# Acids, arginines and prolines: a lecture on one binding site

How does a small protein hold on to a surface that is crowded with positive charge in one stretch and lined with prolines in the next? Arginines invite acidic partners. Prolines and leucines offer nonpolar surface, where a charge gains little. A binder here must answer both demands at once.

The target is a formyl transferase N-terminal domain-containing protein from Pseudomonadota, and the sequence shown may be only one domain of it. The binder is a 77-residue minibinder. Structures and outcomes alike are computed, not measured: each effect on binding is a judgment drawn from how a structure prediction model scored the interface.

Target sequence: MTVARTATSASPASPWPDRRRIAVVTDPPDGWFAPHAEALTHRLRARGHDACSVSRQEEVPAGDIAFYLSCTRLTPPGLLARNRWNLVVHASALPRGRGFSPLAWQVLEGRNDIPLTMITMAREADAGDIVMQRHLRFRGHELNDEMRARMGAEITGMCFELATAPAPPVVRPQEGEPSHYPRRRPADSRLDPHRTLADQFDLLRTVDNDRYPAFFDLRGHRYVLKIHRQHEGEEG

Starting binder: MSNEEMLEDLLEMLEEKQKELKKLQEELAEAKKKGGSPSAEDDIASLKEEIKEVLQDIAKLIKEIIEVIKKIKKEKK

The two are predicted to dock like this:
């Protein structure tokens, strides 16, 4: 009778291994989200995952998870094959608010409770299955840079929670009637100089002082307005 | 997904981008008819940037289509 020695058989890697290969993709890399992408990558590495930041979508490596965050360029469908999970976060209660600049449009509608919905990437933009949803609750005073800072922190938290979970995500299809937000253009930042700042404050909250500043026309001239919140204690 | 299925997806995406380009070019032509006002100049600048982005997307799709066609040809040899 032969004594069976242990024969090593390599089990295939779990589809949700303990140490995961994760890409944080931000393309182009030079926008407001860049420090958040670096912070997320660092957090994932500190947790023991094989995480990298990717600044050009075409360079996304094969792996377990790719987060496409603040990517404004078309993602060719061939890239989606490189990772098992390809995820985005959209700032609306999908299927409502598909399209562009959903944070800005919702603020203009008077909303301060802004859903963040993580979905799988699909061929149709903003149409993937829902993975996770969180809520940003603003008080109403926050300007664009402040809202983006909160949004970036929440997005990275959602990504970290998913990526470190012990089990793979459970998804559900989007339900309900879709709606669509168009692109915002520089003209959408126009103030009416004959109305109060108070009546137009939500518009001022949506402007980007550097890229799409507020402006108005008066007495035959155009004036650009940049808005900043005064912080307590700056003098002392 | 097979290379043939990928090619069909890419061709559909290209067609959608070509329709988007045509719409933007029509909007640009309309904005140029208004010409000379500050509003028209803002619209023209924004539309030109959007067109540039769509042309970049089209170029990416064409590059992907060529690569997939090469893969399909290799599979048939």
């Amino acid at each position: 009778m032969t004594v069976a020695r242990t024969a090593t058989s390599a089990s295939p890697a779990s589809p949700w291994p303990d140490r995961r290969r994760i890409a944080v993709v931000t393309d182009p890399p030079d926008g407001w989200f860049a420090p958040h992408a670096e912070a997320l990558t660092h957090r994932l590495r500190a947790r023991g995952h094989d995480a990298c930041s990717v600044s050009r979508q075409e360079e996304v490596p094969a792996g377990d998870i790719a987060f496409y965050l603040s990517c404004t360029r078309l993602t060719p469908p061939g890239l989606l094959a490189r990772n098992r999970w390809n995820l985005v976060v959209h700032a609306s209660a999908l299927p409502r608010g598909r399209g562009f600049s959903p944070l800005a449009w919702q603020v203009l509608e008077g909303r301060n409770d802004i859903p963040l919905t993580m979905i799988t990437m699909a061929r149709e933009a903003d149409a993937g299955d829902i993975v996770m949803q969180r809520h940003l609750r603003f008080r109403g005073h926050e300007l664009n840079d402040e809202m983006r800072a909160r949004m970036g922190a929440e997005i990275t938290g959602m990504c970290f929670e998913l990526a470190t979970a012990p089990a793979p995500p459970v998804v559900r299809p989007q339900e309900g009637e879709p709606s669509h937000y168009p692109r915002r253009r520089p003209a959408d930042s126009r103030l009416d100089p004959h109305r109060t700042l108070a009546d137009q404050f939500d518009l001022l909250r949506t402007v980007d002082n550097d890229r799409y500043p507020a402006f108005f026309d008066l007495r035959g001239h155009r004036y650009v307005l940049k808005i900043h919140r005064q912080h307590e204690g700056e003098e002392g | 997904m097979s290379n043939e299925e990928m090619l069909e997806d890419l061709l559909e995406m290209l067609e959608e981008k070509q329709k988007e380009l045509k719409k933007l070019q029509e909007e640009l032509a309309e904005a140029k008819k208004k010409g000379g006002s500050p509003s028209a100049e803002d619209d023209i600048a924004s539309l030109k940037e959007e067109i540039k982005e769509v042309l970049q997307d089209i170029a990416k799709l064409i590059k992907e289509i060529i690569e997939v066609i090469k893969k399909i040809k290799k599979e048939k040899k």

The binder's contacts come from two helices. In the starting model, its acids pair with target arginines such as R123, R183, R185 and R222, while M6, L10, M13 and L61 lie against the target's L74, P77 and G78. This design is the first incumbent, and each trial changes the incumbent of the moment.

## S39->M + L47->F + D57->E

Is the S39->M + L47->F + D57->E variant an improvement over the incumbent for binding the target? No, it's predicted to be a large step backward, and the incumbent stays. All three positions are on helix 2. S39 only grazes the target's R190 and R222, L47 grazes R185, and D57 rests against L74. With the swaps, the model finds no placement it trusts, so the contacts can't say which one is to blame.

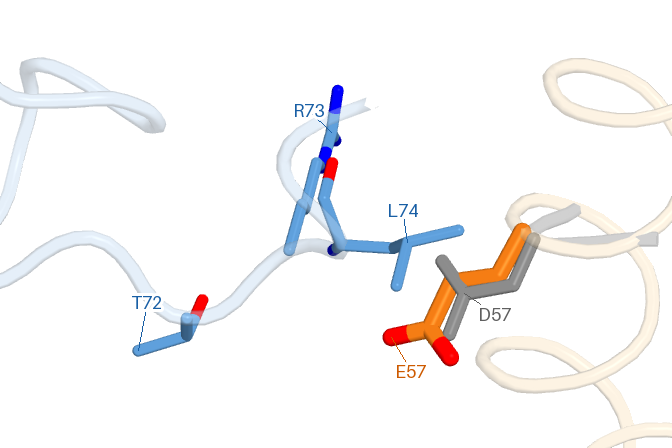
Close-up of D57->E laid onto the earlier design's pose, near target residues T72, R73 and L74, with the old side chain gray, the new one orange and the target's residues blue. In every panel, a dashed line is a polar contact in that particular model; some don't hold up in repeat predictions, and the text doesn't count them.

## M1->E + E64->D + K70->E

Rate M1->E + E64->D + K70->E: helps, hurts, or neutral? Hurts, and badly, by prediction; the incumbent is kept. M1, in the leading loop, and K70, on helix 2, have no steady contact with the target. E64, also on helix 2, lies against the target's P76. The shorter D64 may reach that proline less well, but the variant has no dependable pose to confirm it.

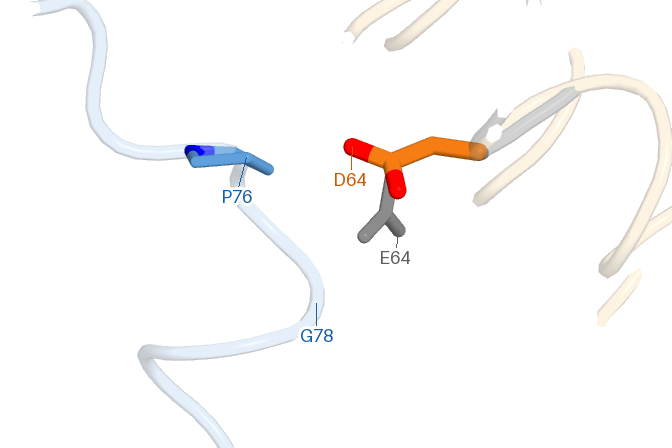
Close-up of E64->D laid onto the earlier design's pose, with target residues P76 and G78.

## D9->Q + M13->I + E53->P

Explain how D9->Q + M13->I + E53->P changes binding to the target. It erodes predicted binding severely, so the incumbent remains. On helix 1, D9 brushes the target's R123 and M13 packs against L74 and P77. On helix 2, E53 forms a salt bridge with R183. P53 cannot make that bridge, and proline tends to disrupt a helix, which may be why the pose is lost. The trio doesn't prove it.

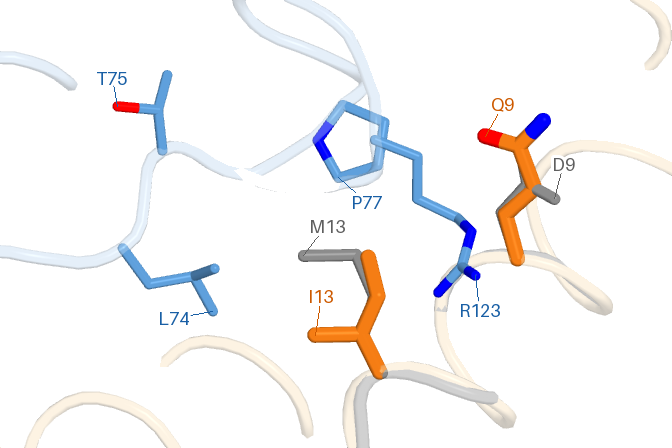
Close-up of M13->I and D9->Q, with target residues L74, T75, P77 and R123.

## L10->Q + L47->I + E50->Q

Describe the binding consequence of the L10->Q + L47->I + E50->Q variant. Decline, as modelled, and the incumbent holds. L10 on helix 1 sits on the target's P77. On helix 2, L47 skims R185 while E50 makes salt bridges with both R183 and R185. Q50 is neutral and can't form those bridges, a plausible cause. Still, three swaps arrive together and the new pose is uncertain.

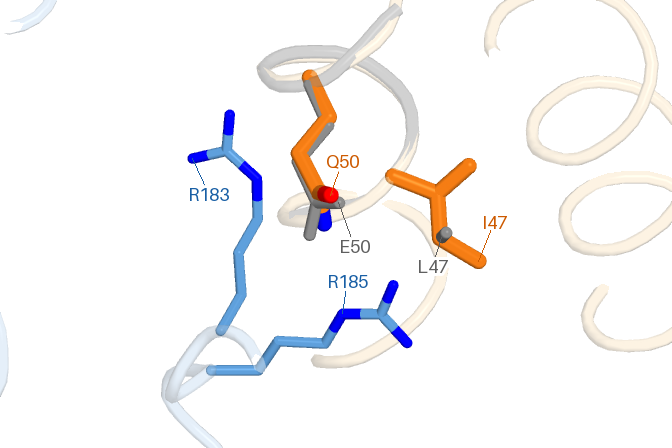
Close-up of E50->Q and L47->I laid onto the earlier design's pose, with target residues R183 and R185.

## E50->Q

Is E50->Q, alone, likely to strengthen binding? No, it probably weakens it, and by a wide margin; the incumbent stands. Glutamine is nearly the same size as glutamate but has no charge. The helix 2 position faces the target's R183 and R185, so the lost charge is the likely reason. This single swap is enough to cost the model its confidence in the pose.

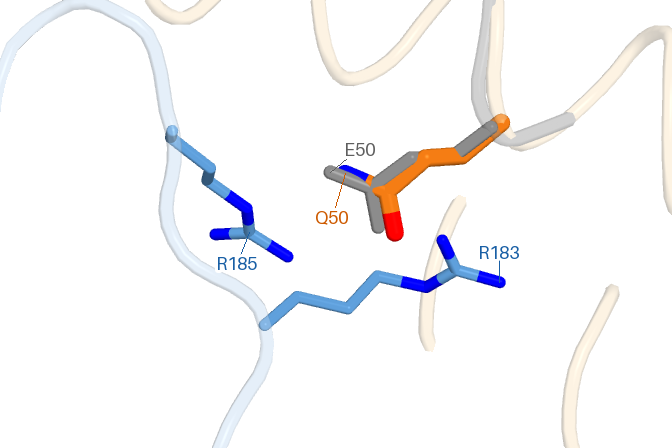
Close-up of E50->Q laid onto the earlier design's pose, with target residues R183 and R185.

## E16->N + S46->I + E64->G

Is the E16->N + S46->I + E64->G variant better than the incumbent at binding the target? No, the prediction is a big step backward, and nothing is carried forward. E16 on helix 1 has a salt bridge with the target's R123. On helix 2, S46 touches R185 and E64 touches P76. N16 gives up a charge, and G64 has no side chain to lay on the proline. Either loss could matter, but neither is isolated.

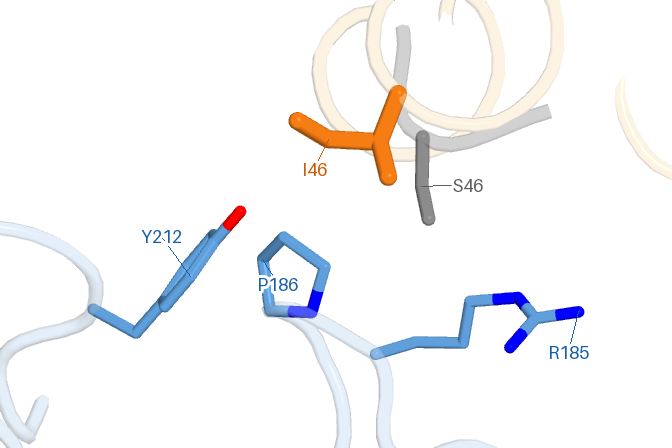
Close-up of S46->I, with target residues R185, P186 and Y212.

## D42->L + E50->L + E64->M

Rate D42->L + E50->L + E64->M: helps, hurts, or neutral? Hurts, the model predicts, and the incumbent is retained. These helix 2 swaps remove three acids. D42 pairs with the target's R222, E50 with R183 and R185, and E64 rests on P76. Leucine can't answer an arginine's charge, which probably contributes, though no reliable pose shows what replaces the old contacts.

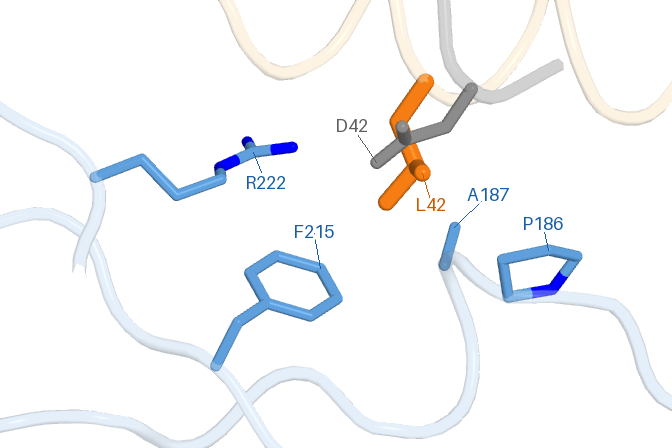
Close-up of D42->L, with target residues P186, A187, F215 and R222.

## K17->Q + S39->D + D43->M

Explain how K17->Q + S39->D + D43->M changes binding to the target. It boosts predicted binding greatly, and the trio becomes the new incumbent. On helix 2, S39 only grazes R190 and R222, whereas D39 forms salt bridges with both, despite lying near the like-charged D217. M43 now packs on R185, where D43 had merely brushed A187. On helix 1, Q17 settles on L74, which K17 hardly met. The binder's D42 also gains contact with P186. An added negative charge among arginines is a sensible reason, but the three swaps share the credit.

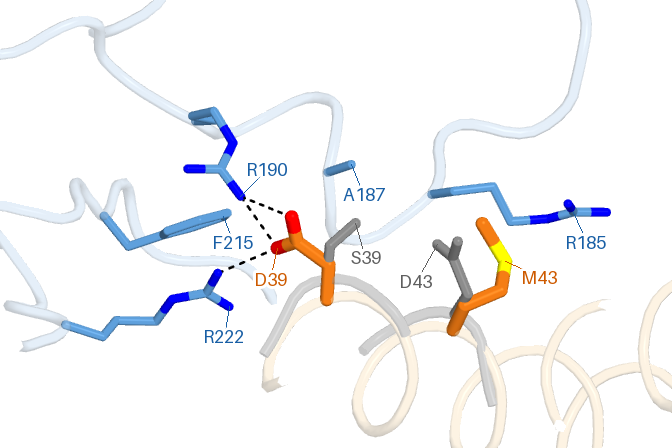
Close-up of S39->D and D43->M, with target residues R185, A187, R190, F215 and R222.

## D39->N + E64->Y

Describe the binding consequence of the D39->N + E64->Y variant. Decline, by prediction, so the incumbent stays. N39 keeps a hydrogen bond to the target's R190 but loses the salt bridges to R190 and R222. Y64 moves onto P77, giving up E64's contact with P76 and its hydrogen bond to the backbone of G78. Nearby, D42 gains a salt bridge with R190, while E50 loses its bridge to R183. The missing charge at 39 may weigh most, though the pair can't settle that.

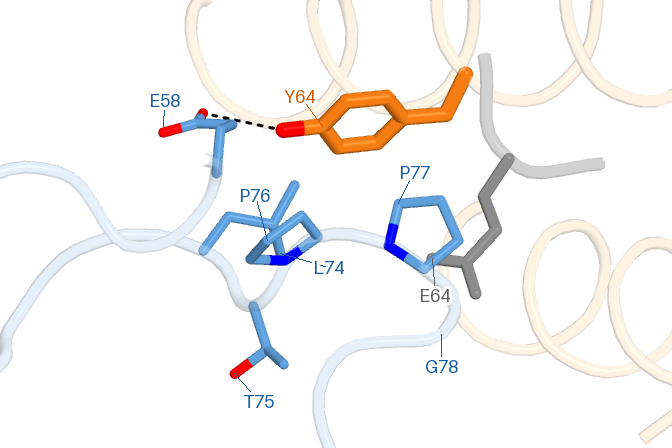
Close-up of E64->Y, with target residues E58, L74, T75, P76, P77 and G78.

## E12->Q + M13->F + K60->F

Is E12->Q + M13->F + K60->F likely to strengthen binding? No, it probably weakens it, and the incumbent is unchanged. On helix 1, Q12 trades a salt bridge with the target's R123 for a hydrogen bond, while F13 keeps M13's contacts with L74, P77 and R123. On helix 2, F60 loses K60's salt bridge with E58 but spreads over E58, P76 and L79. Elsewhere, M6 leaves P77 and E50 no longer packs on R185. The weaker pairing at R123 may contribute; the trio hides its share.

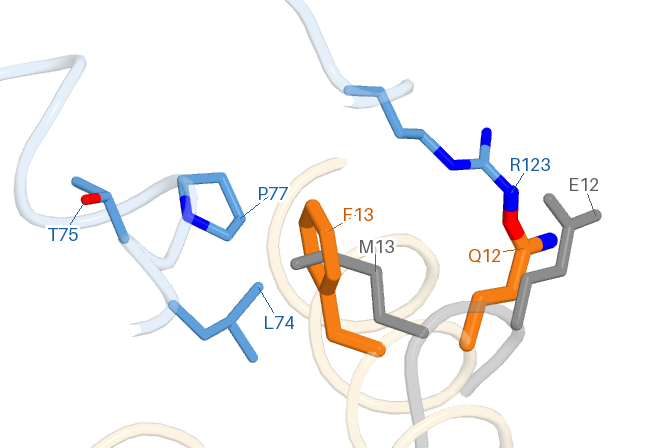
Close-up of M13->F and E12->Q, with target residues L74, T75, P77 and R123.

## L47->M + E64->L

Is the L47->M + E64->L variant an improvement over the incumbent? No, it's a long step backward in the model, and the incumbent continues. Both residues are on helix 2. L47 only skims the target's R185; E64 touches P76 and hydrogen-bonds to the backbone of G78. L64 can't make that hydrogen bond, but whether this explains so large a loss is unclear, since no trustworthy pose emerges.

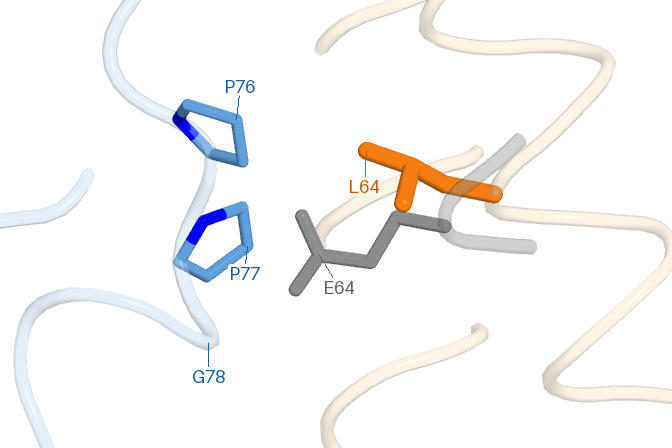
Close-up of E64->L, with target residues P76, P77 and G78.

## E64->F

Rate E64->F: helps, hurts, or neutral? Helps, the prediction says, and F64 joins the incumbent. The swap gives up the hydrogen bond to G78's backbone, yet F64 covers the target's P76, G78 and L79. A large aromatic side chain plausibly suits this nonpolar patch better than a charged one. Nearby, K60 gains hydrogen bonds to Q57 and to the backbone of L74, though M6 loses P77. With only one swap, the predicted gain belongs to F64 and the shifts it brings.

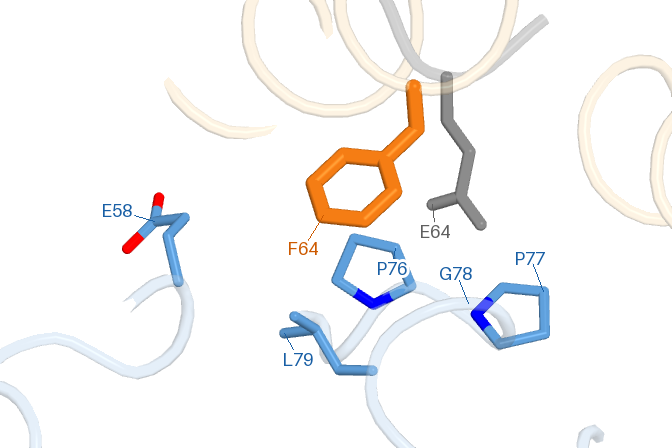
Close-up of E64->F, with target residues E58, P76, P77, G78 and L79.

## D57->Y + F64->I

Explain how D57->Y + F64->I changes binding to the target. It erodes predicted binding heavily, and the incumbent keeps its place. On helix 2, D57 lies on the target's L74 and F64 on P76, G78 and L79. I64 is smaller and not aromatic, so it may cover that patch less fully. Y57 is bulkier than D57 and could equally be at fault; the model offers no firm pose to decide.

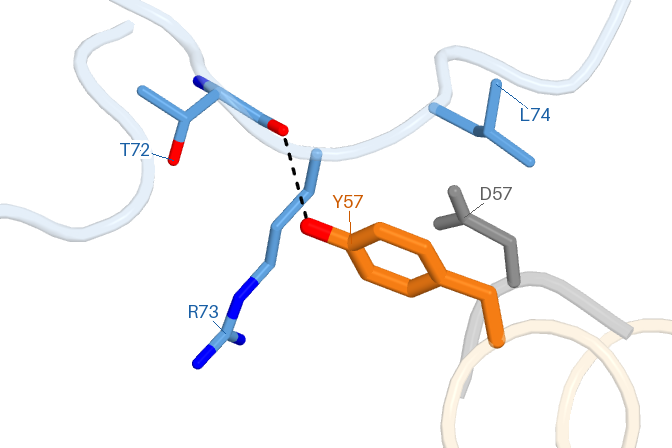
Close-up of D57->Y, with target residues T72, R73 and L74.

## D39->W

Describe the binding consequence of the D39->W variant. Decline, and a steep one by computation; the incumbent stays. W39 packs on the target's R190, but the salt bridges to R190 and R222 are gone. D42 also loses P186, and K60 its hydrogen bond to Q57. Contact with an arginine apparently doesn't make up for a missing negative charge here.

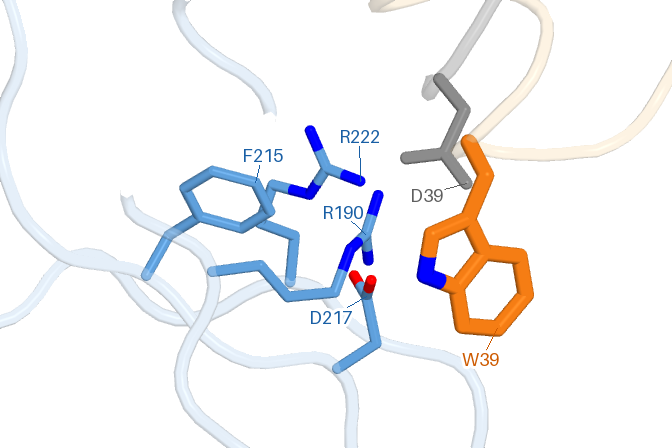
Close-up of D39->W, with target residues R190, F215, D217 and R222.

## D9->E + M13->F + F64->Y

Is D9->E + M13->F + F64->Y likely to strengthen binding? No, it probably weakens it a great deal, so the incumbent survives. On helix 1, E9 packs on the target's R123, and F13 touches P77 and R123 but no longer L74. On helix 2, Y64 keeps P76 and loses G78 and L79. K60 drops its contact with E58 and its hydrogen bond to Q57, though M6 regains P77. The thinner nonpolar contact may be the cause, without showing which swap drives it.

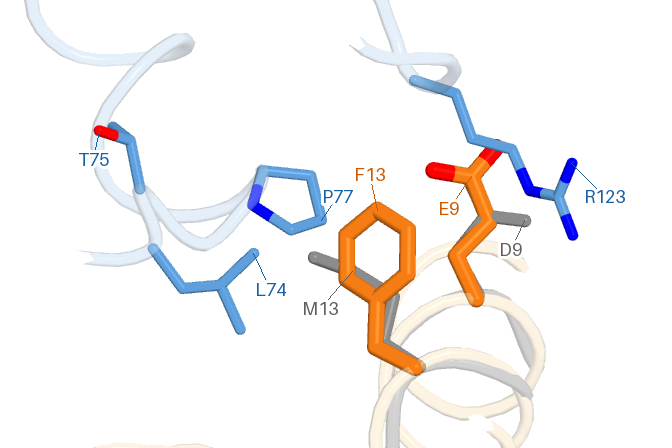
Close-up of M13->F and D9->E, with target residues L74, T75, P77 and R123.

## L10->E + Q17->E + E53->Q

Does the L10->E + Q17->E + E53->Q variant improve on the incumbent? No, it's predicted to fall far behind, and the incumbent remains. On helix 1, L10 sits on the target's P77 and Q17 on L74; on helix 2, E53 pairs with R73. The trio places charges beside nonpolar residues and removes one beside an arginine, a mismatch that could explain the loss. The pose is too uncertain to divide the blame.

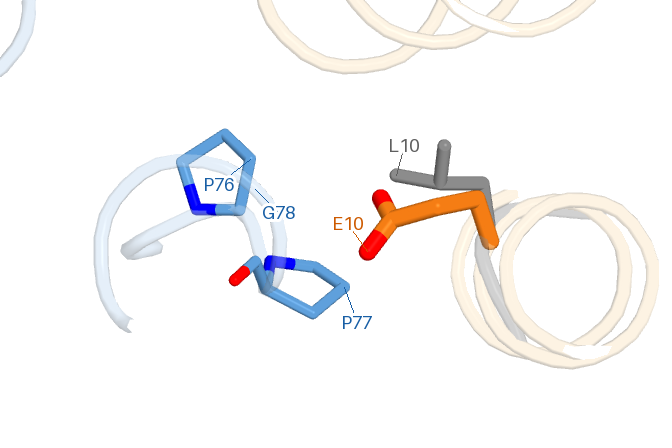
Close-up of L10->E laid onto the earlier design's pose, with target residues P76, P77 and G78.

## D9->E

Rate D9->E: helps, hurts, or neutral? Neutral, as far as the model can tell, so D9 stays in the incumbent. On helix 1, D9 lightly touches the target's P77 and R123. The longer E9 packs on R123 and adds a salt bridge, yet the prediction hardly moves. E12 and E16 already serve R123, so another acid may add little.

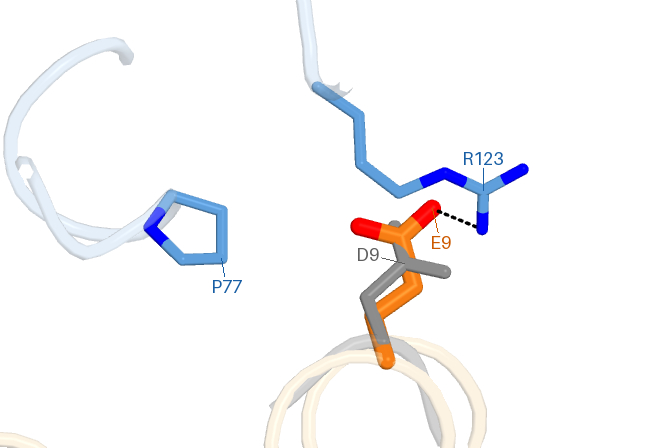
Close-up of D9->E, with target residues P77 and R123.

## L10->T + K60->L

Explain how L10->T + K60->L changes binding to the target. It boosts predicted binding, and both swaps enter the incumbent. On helix 1, T10 barely meets P77, where L10 had packed, but M6 returns to that proline. On helix 2, L60 gives up K60's salt bridge with E58 and its hydrogen bonds to Q57 and L74's backbone. It packs on Q57 and P76 instead, and L61 gains P76. More nonpolar cover over P76 may outweigh the lost polar contacts, though the pair isn't separated.

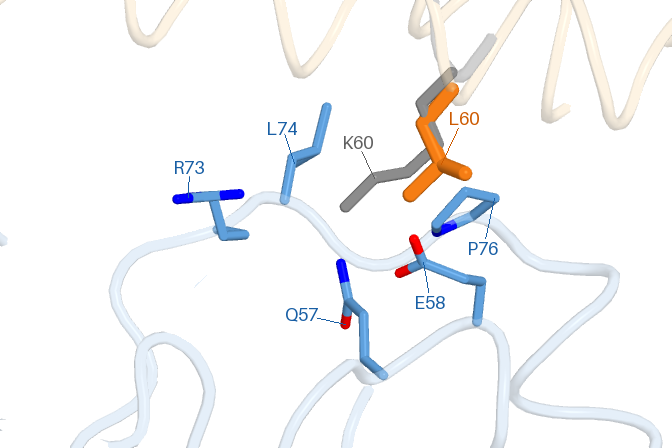
Close-up of K60->L, with target residues Q57, E58, R73, L74 and P76.

## The overall best

Which design finishes ahead? The last incumbent, carrying K17->Q, S39->D, D43->M, E64->F, L10->T and K60->L. It is predicted to be far better than the start, with a confident modelled interface. Whether it binds in reality is unknown.

Final binder: MSNEEMLEDTLEMLEEQQKELKKLQEELAEAKKKGGSPDAEDMIASLKEEIKEVLQDIALLIKFIIEVIKKIKKEKK

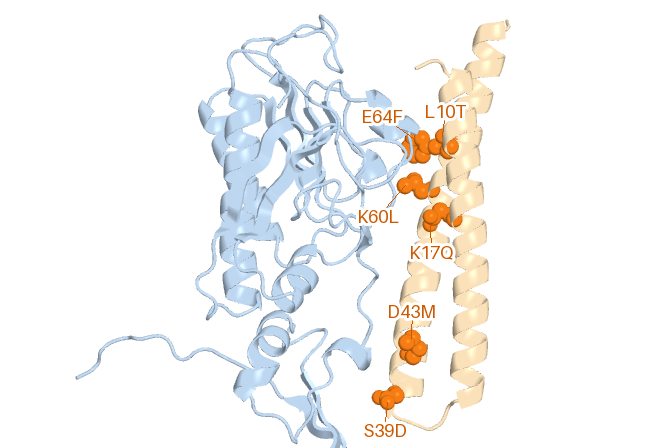
The whole final complex, with the target pale blue, the binder pale orange and the side chains that differ from the start shown as orange spheres.

## What this target wants from a binder

What do the predictions favor? First, acids facing the arginines. E50, opposite R183 and R185, has the clearest case, because E50->Q alone is heavily penalized. D39, between R190 and R222, is next: tryptophan alone fares badly there, and asparagine loses as part of a pair. E12 and E16 at R123, D42 at R222 and E53 at R183 fit the same pattern, but their swaps were tried only in company. At position 9, aspartate and glutamate look interchangeable.

Second, nonpolar cover over the proline stretch. At position 64, phenylalanine on P76, G78 and L79 is favored over glutamate by a single-swap trial. Tyrosine, leucine, isoleucine and methionine appear there only in losing combinations, so their own effects stay open. Leucine at 60 belongs to a favored pair, while phenylalanine at 60 sits in a losing trio. M13 is best left alone for now, since its isoleucine and phenylalanine variants lose, always alongside other swaps.

What should a designer avoid? Above all, neutralizing the acid at 50 or 39. With less certainty, the predictions also warn against proline at 53 and new acids at 10 and 17, near P77 and L74. Match charge to the arginines and nonpolar surface to the prolines, and test swaps singly wherever the credit is still shared.